A methionine set among acidic side chains marks the binding site on the nucleoid-associated protein AMS21_03975 from Gemmatimonadota, here the target of a 70-residue minibinder. All structures and binding effects described below are predicted by computation, not measured in a laboratory.

Target sequence: MNNLHQLFQLVQQGQARLTEIQTQLASKTVTASSGGGLVKVVADGQGRIQEVKIDPSVVNASDVEMLEDLVQAAVSDAQARARQLYEEEIGRVAGGMAPFNLGNLFGGP

Starting binder: SYERRLRRLKRFQRRLLEEIRAFKASGEDGGRIPPQQQLKIRIFAAQIEELGTTDPEPQALQREIEEAAA

The predicted pose of the binder on its target:
């Protein structure tokens, strides 16, 4: 019963903290580029794409495949950086929460 | 995914190498390759660095492309 009560309290507190982290992440951005900077993408910490900038030199109707590849690369990299930012924020908050409680629930020391 | 991007890079490089060799063999424009092909050389060099690959083939293809374009 004590372990179940602690789990319920931890879940409630964890949900509130995760919501707060998601809100804070929306105000943070990451930038990625591809093709030596010819396509640039900005994403927020929630992974939403905020901006795509394409250098006119890579805009060619005869070679759309190259443009598509450059955009895919920049977007994928921006999303990976946003995920890394999220994981870092979760690790920081989880490290400050109650490591003793998390360790007990998951069998850690 | 890394593997898909690596495969596409090699495919793009092989296609460009073919195009440059054909262009040089034609003798058109004194052998000076078109600006679009010049841009692709720079893009592929950047993609090799951005991908961070340990596969030696993209670097070897890049050297062949640069030599063919010279």
């Amino acid at each position: 019963m004590n372990n179940l009560h602690q789990l319920f309290q931890l879940v409630q507190q964890g949900q509130a903290r995760l919501t707060e982290i998601q809100t804070q992440l929306a105000s943070k951005t990451v930038t990625a580029s591809s093709g030596g900077g010819l396509v640039k993408v900005v994403a927020d910490g929630q992974g939403r794409i905020q901006e795509v900038k394409i250098d006119p030199s890579v805009v060619n109707a005869s070679d759309v495949e190259m443009l598509e590849d450059l955009v895919q690369a920049a977007v994928s990299d921006a999303q990976a950086r946003a995920r890394q930012l999220y994981e870092e924020e979760i690790g920081r908050v989880a490290g400050g929460m109650a490591p003793f409680n998390l360790g007990n629930l998951f069998g850690g020391p | 995914s890394y593997e898909r991007r690596l495969r596409r890079l090699k495919r793009f490089q092989r296609r460009l190498l073919e195009e440059i060799r054909a262009f040089k063999a034609s003798g058109e424009d004194g052998g000076r390759i078109p600006p679009q092909q010049q841009l692709k050389i720079r893009i592929f060099a950047a993609q090799i660095e951005e991908l961070g690959t340990t596969d030696p083939e993209p670097q070897a293809l890049q050297r062949e492309i640069e030599e063919a374009a010279a």

The target's methionine, M66, lies on a helix with E65, D69, L70, A73 and D77, just beyond the loop residue D63. Beside it lie target S34, the glycine loop G35 to G37, L38 and S57.

The binder's first helix sets F12 against target M66, while its R8 pairs with target D69 and its R11 and R15 with target E65. Its second helix supplies the nonpolar L39, I43, F44 and A46, along with several polar contacts. Each step alters the best design so far, called the parent.

Step 1, R5Y/L39W, is predicted to destabilize the complex severely. In the parent, R5 on the first helix rests against target A73, and L39 on the second against target S57. The variant cannot be placed reliably on the target, so its contacts are unknown. The aromatic rings may be too bulky, but neither can be blamed separately.

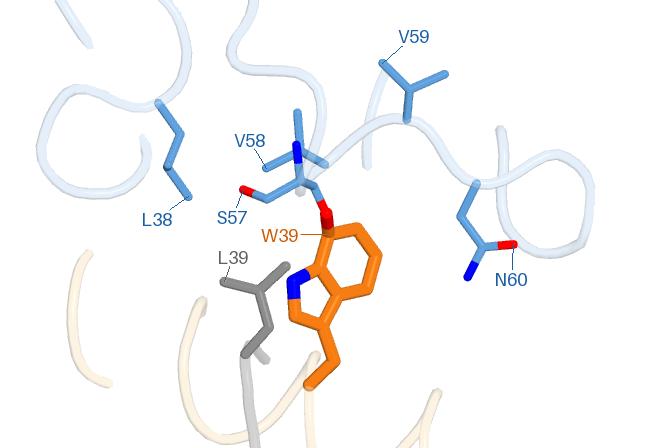
Binder change L39W near target L38, S57, V58 and N60, with the old side chain in gray, the new one in orange and target residues in blue. Throughout, dashed lines are the polar contacts of just the one model drawn; the text counts only contacts that most of the models share.

Step 2 makes R4S/L39F, which comes out behind in the prediction. Binder R4 only grazes target Q72 in the parent, whereas L39 is seated against target S57. Again no dependable arrangement of the complex emerges. Both steps put a ring at position 39, which casts suspicion on it, although a second change accompanies it each time.

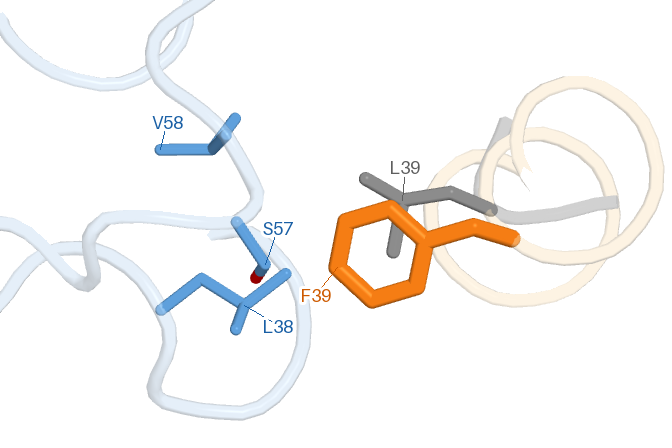
Binder change L39F beside target L38, S57 and V58.

With F12H/E18A in step 3, the modelled interface improves greatly. Binder F12 lay against target E65, M66 and D69; histidine keeps the packing with E65 and M66 and forms a hydrogen bond to D69. Nearby, binder R8 settles against target D69 and gives up its hydrogen bond to target Q72.

A small polar ring plausibly suits a methionine bordered by carboxylates, since it offers a flat face to one and a hydrogen bond donor to the other. Binder position 18 has no lasting contact before or after, so H12 is the likelier cause, though the pair is not separated. Both changes pass into the new parent.

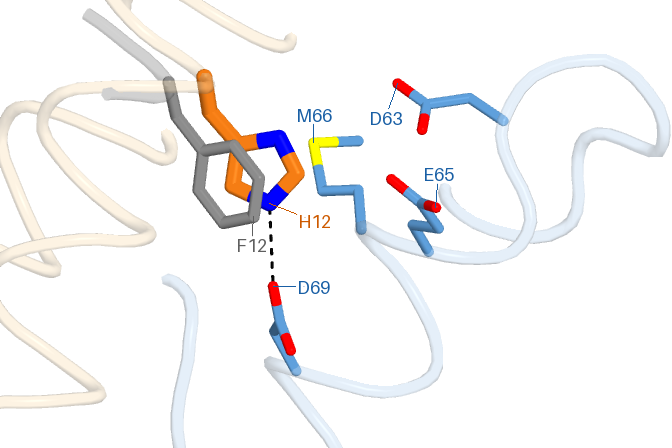
Binder change F12H among target D63, E65, M66 and D69.

The variant of step 4, H12F/F44L, is expected to be a much weaker binder. It has no trustworthy placement from which to read new contacts. Phenylalanine cannot supply the hydrogen bond from H12 to target D69, and leucine offers less surface than F44, on the second helix, laid against target M66. Either loss could contribute.

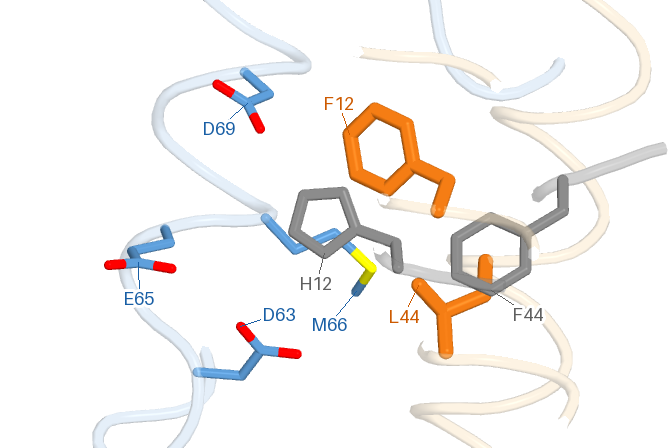
Binder changes H12F/F44L, with the variant overlaid on the parent's pose, near target D63, E65, M66 and D69.

In step 5, R15H is predicted to diminish binding. From the first helix, R15 forms salt bridges with target D63 and E65, while histidine holds no steady contact. Shorter and mostly uncharged at neutral pH, it probably lacks both the reach and the charge for this acidic patch.

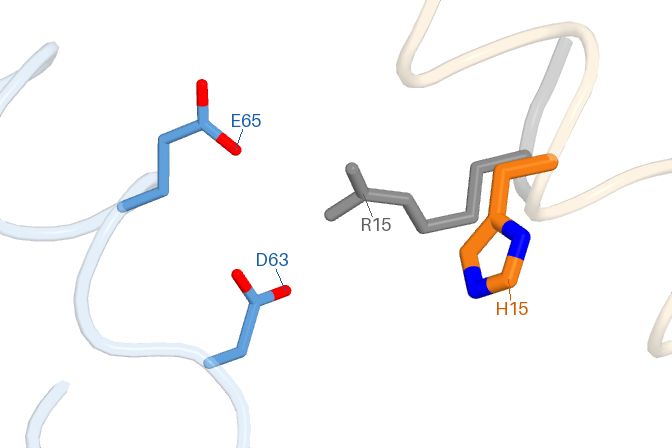
Binder change R15H opposite target D63 and E65.

Step 6, Q38R, leaves predicted binding essentially unchanged. Neither glutamine nor arginine at this position on the binder's second helix engages the target consistently. Extra positive charge apparently achieves little without a partner in reach, and the change is not kept.

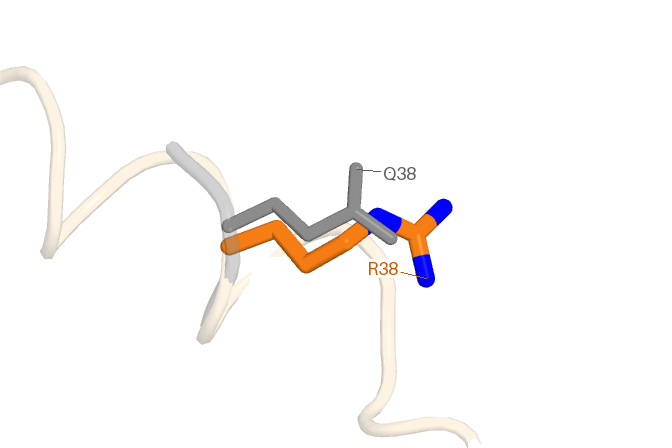
Binder change Q38R, with no target residue close enough to be drawn.

When step 7 introduces R15E, the modelled interface deteriorates sharply. The salt bridges to target D63 and E65 vanish, and packing is lost elsewhere, between binder R5, R8 and K40 and target A73, D69 and M66, respectively. Histidine merely withdrew a positive charge, whereas glutamate brings a negative one toward the target's acids. Repulsion would account for the larger, more widespread effect.

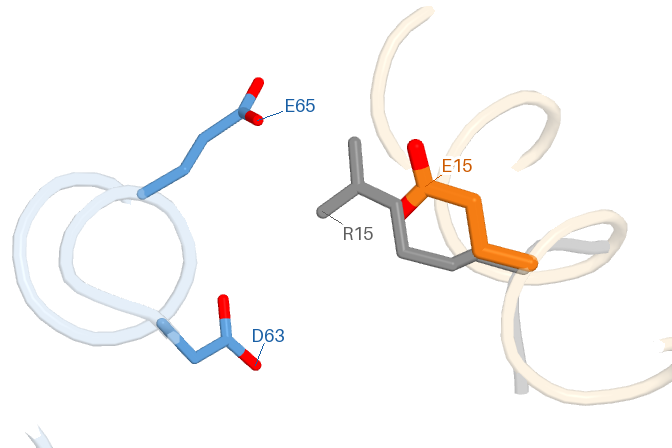
Binder change R15E opposite target D63 and E65.

Step 8 combines H12M/F23R and comes out far behind in the prediction. Binder M12 still touches target M66 but loses the packing with E65 and the hydrogen bond to D69. Binder position 23 has no regular contact in either form.

New hydrogen bonds from binder R8 to the target E65 backbone and from binder Q47 to target D69 do not compensate, nor does contact between binder I43 and target M66. The result fits a need for histidine's polar ring, although an indirect effect of F23R remains possible.

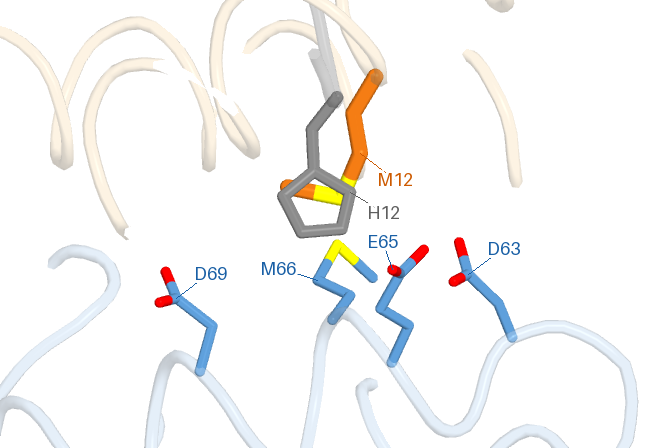
Binder change H12M among target D63, E65, M66 and D69.

R4K/I43A, in step 9, is predicted to destabilize the complex markedly. Binder I43 nestles against target L38 and L70, whereas alanine only brushes target G35, L38 and M66, and binder L39 now leans on L38. Meanwhile K4 drops the salt bridge that R4 makes with target D69 in this parent. An underfilled hydrophobic patch is a reasonable explanation, but the lost charge pair may share the blame.

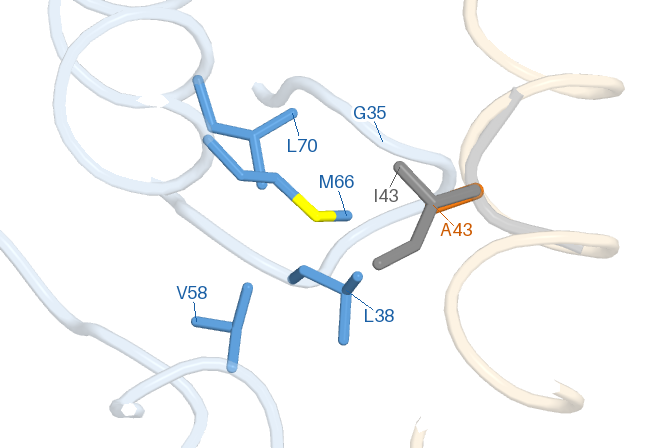
Binder change I43A near target G35, L38, V58, M66 and L70.

Step 10, R5L/E50L, comes out about level in the prediction. Where R5 touched target A73, leucine spreads over D69, Q72 and A73. On the second helix, L50 keeps contact with target S34 and adds D77, but forfeits the hydrogen bonds from E50 to the backbone of target G35 and G36.

Binder Q47 picks up a hydrogen bond to the G35 backbone, while binder R15 loses its salt bridges. New packing may offset the lost polar contacts. The parent is retained.

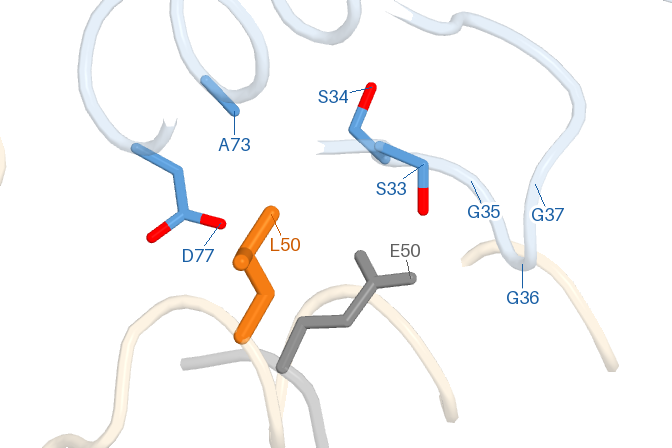
Binder change E50L beside target S34, G35, G36 and D77.

Step 11 makes L39F alone, and it is predicted to diminish binding greatly. The ring keeps leucine's contact with target S57 and adds target L38, while binder R15 loses its salt bridge to target D63. The local contacts do not explain so large a penalty. Perhaps the bulk shifts the binder's seating, which would also fit steps 1 and 2.

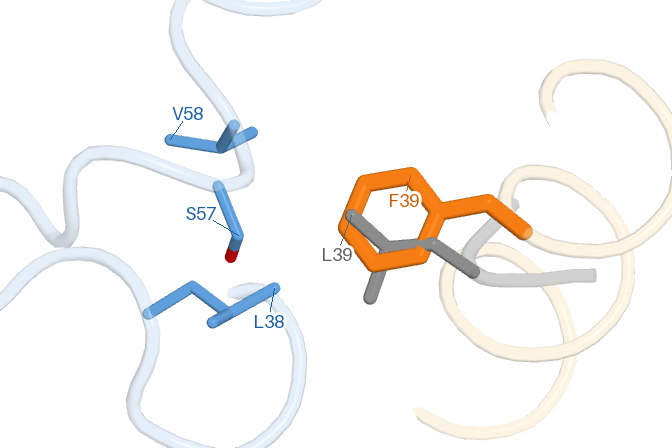
Binder change L39F next to target L38, S57 and V58.

The R8N/R11N variant of step 12 is expected to be a weaker binder. On the first helix, N8 still lies against target D69, but a hydrogen bond replaces the salt bridge. N11 lets go of target E65, and binder R15 parts from target D63. Less positive charge facing the acidic helix is the probable cause, though this step cannot apportion it.

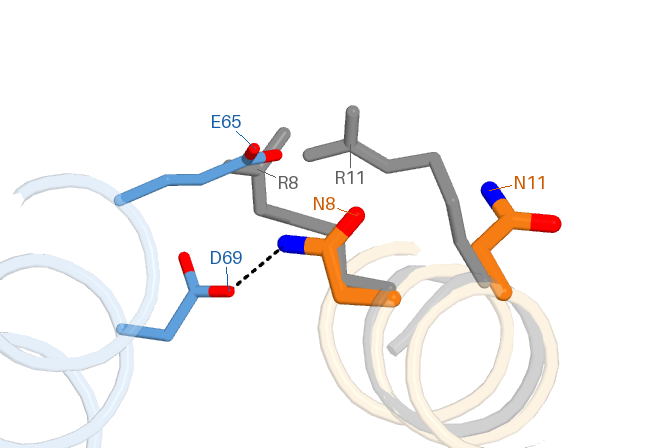
Binder changes R8N/R11N facing target E65 and D69.

With R11Q in step 13, the modelled interface holds about steady, and the parent stays. Glutamine gives up the salt bridge to target E65 and makes no lasting contact in its place. That bridge seems dispensable, possibly because binder R15 also pairs with E65. By inference, R8N is the likelier source of the loss in step 12.

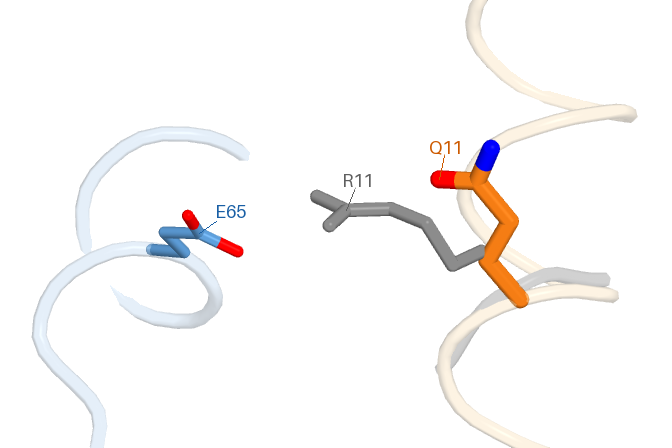
Binder change R11Q facing target E65.

Step 14, Q47M, is predicted to boost binding. In the parent, Q47 on the second helix scarcely reaches target L70, whereas methionine packs against it. A flexible, nonpolar side chain is presumably a better neighbor for leucine than an amide, which is costly to remove from water. As the only change, M47 earns the credit, and it joins H12 and A18 in the new parent.

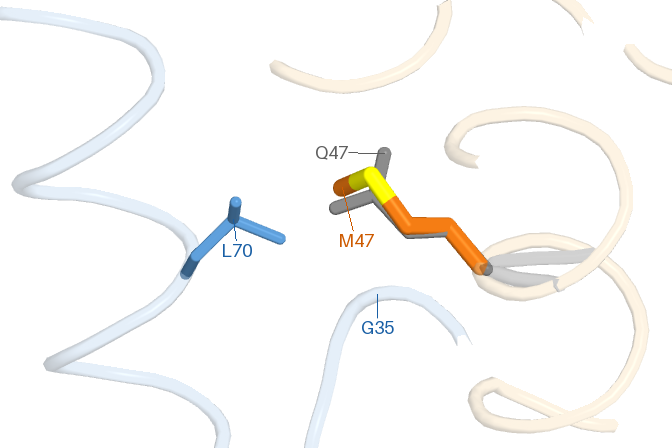
Binder change Q47M near target G35 and L70.

In step 15, R5L comes out behind in the prediction. In the current parent, R5 both rests on target A73 and forms a salt bridge with target D77. Leucine touches Q72 and A73 but cannot pair with the acid. This may explain the contrast with step 10, whose parent had no such bridge to lose, although E50L was also present there.

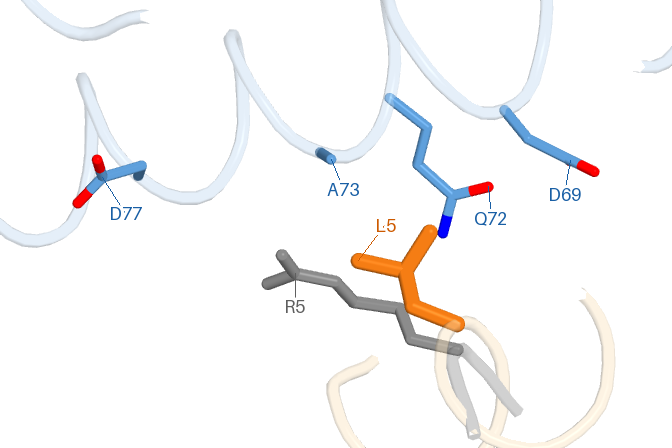
Binder change R5L alongside target D69, Q72, A73 and D77.

R8H, the change in step 16, is predicted to destabilize the complex. Like asparagine earlier, histidine stays against target D69 and trades the salt bridge for a hydrogen bond. Binder R5 also loses its bridge to target D77. A neutral hydrogen bond appears to be an incomplete substitute for a charge pair at position 8.

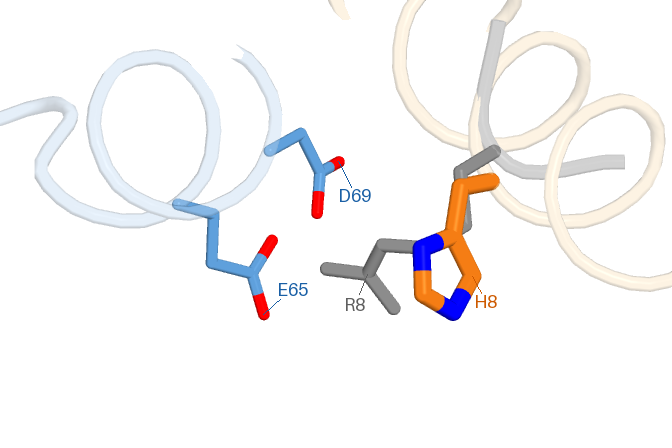
Binder change R8H near target E65 and D69.

Step 17 makes R8Y, and the modelled interface deteriorates severely. Tyrosine retains only the packing against target D69, and the bridge from binder R5 to target D77 again disappears. The variants at position 8 suggest an order of preference toward D69: a salt bridge first, a hydrogen bond next, and packing alone last. The ring's bulk may add to the cost.

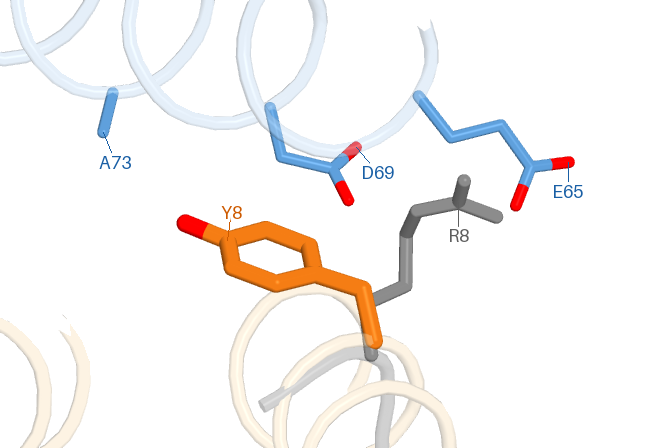
Binder change R8Y near target E65, D69 and A73.

Step 18, Q36H/E50S, is predicted to diminish binding. Binder position 36 remains marginal, skimming target S57 and N60 before and only N60 after. Serine at 50 loses the packing with target S34 and the hydrogen bonds to the glycine loop, and hardly reaches target D77. A new hydrogen bond from binder R5 to the target A73 backbone does not make up the difference.

E50S is the likelier cause, though it is not isolated. Since leucine kept the S34 contact in step 10, side chain size may matter here as well as hydrogen bonding.

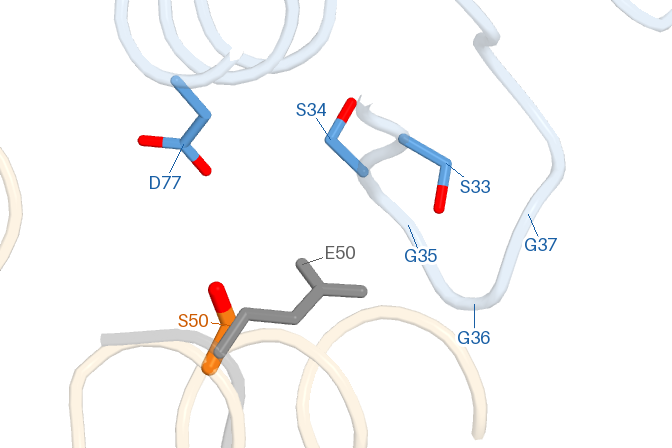
Binder change E50S beside target S34, G35, G36 and D77.

K40R/F44M, in step 19, is expected to bind about as well as the parent. Binder R40 preserves lysine's salt bridge to target D63 but not its packing against target M66, and M44 only brushes that methionine where F44 lay against it. Close packing from these positions seems negotiable when charge and nonpolar character are conserved. Neither change is kept.

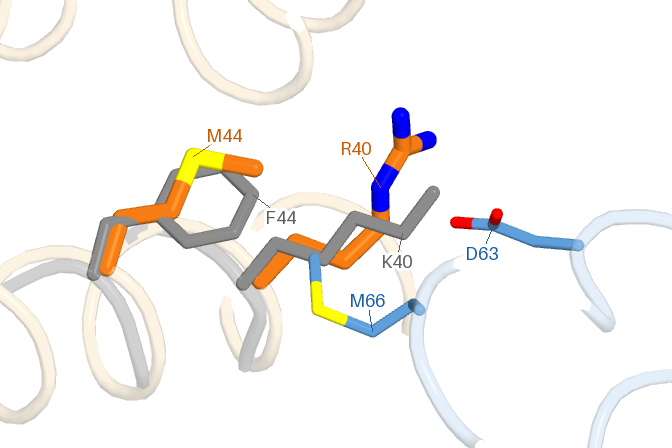
Binder changes K40R/F44M near target D63 and M66.

The best design overall is that of step 14, which carries F12H/E18A/Q47M. It is expected to be a much stronger binder than the starting design, and its interface is modelled with confidence.

Final binder: SYERRLRRLKRHQRRLLAEIRAFKASGEDGGRIPPQQQLKIRIFAAMIEELGTTDPEPQALQREIEEAAA

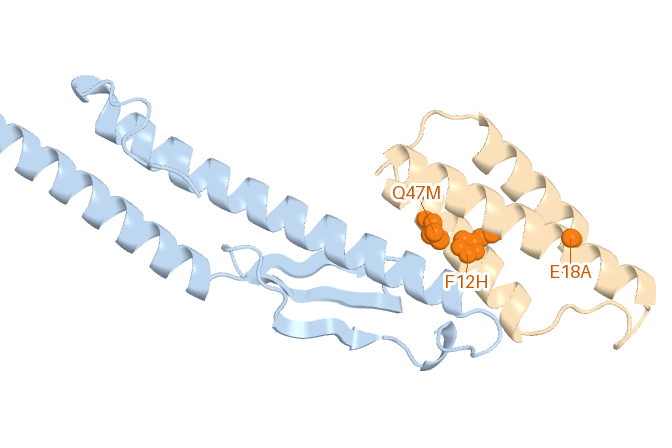
The whole final complex, with the target in pale blue, the binder in pale orange and the side chains that differ from the start as orange spheres.

Against this target, the predictions favor a first helix that answers the acidic surface with long, positive side chains: binder R5 for target D77, R8 for D69, and R15 for D63 and E65. Among them they favor histidine at 12, which lies against target M66 while hydrogen bonding to D69. On the second helix they favor nonaromatic hydrophobic residues at 39, 43 and 47: leucine against target S57, isoleucine against L38 and L70, and methionine against L70. Binder position 50 appears to need enough length to reach target S34, with glutamate also engaging the glycine loop.

The binder has some freedom at 11 and 38, and tolerates arginine at 40 together with methionine at 44. The predictions argue most clearly against an aromatic ring at 39, an acid at 15, and neutral replacements for R8 or R15. On the less direct evidence of paired changes, they also discourage a nonpolar residue at 12 and very small side chains at 43 or 50.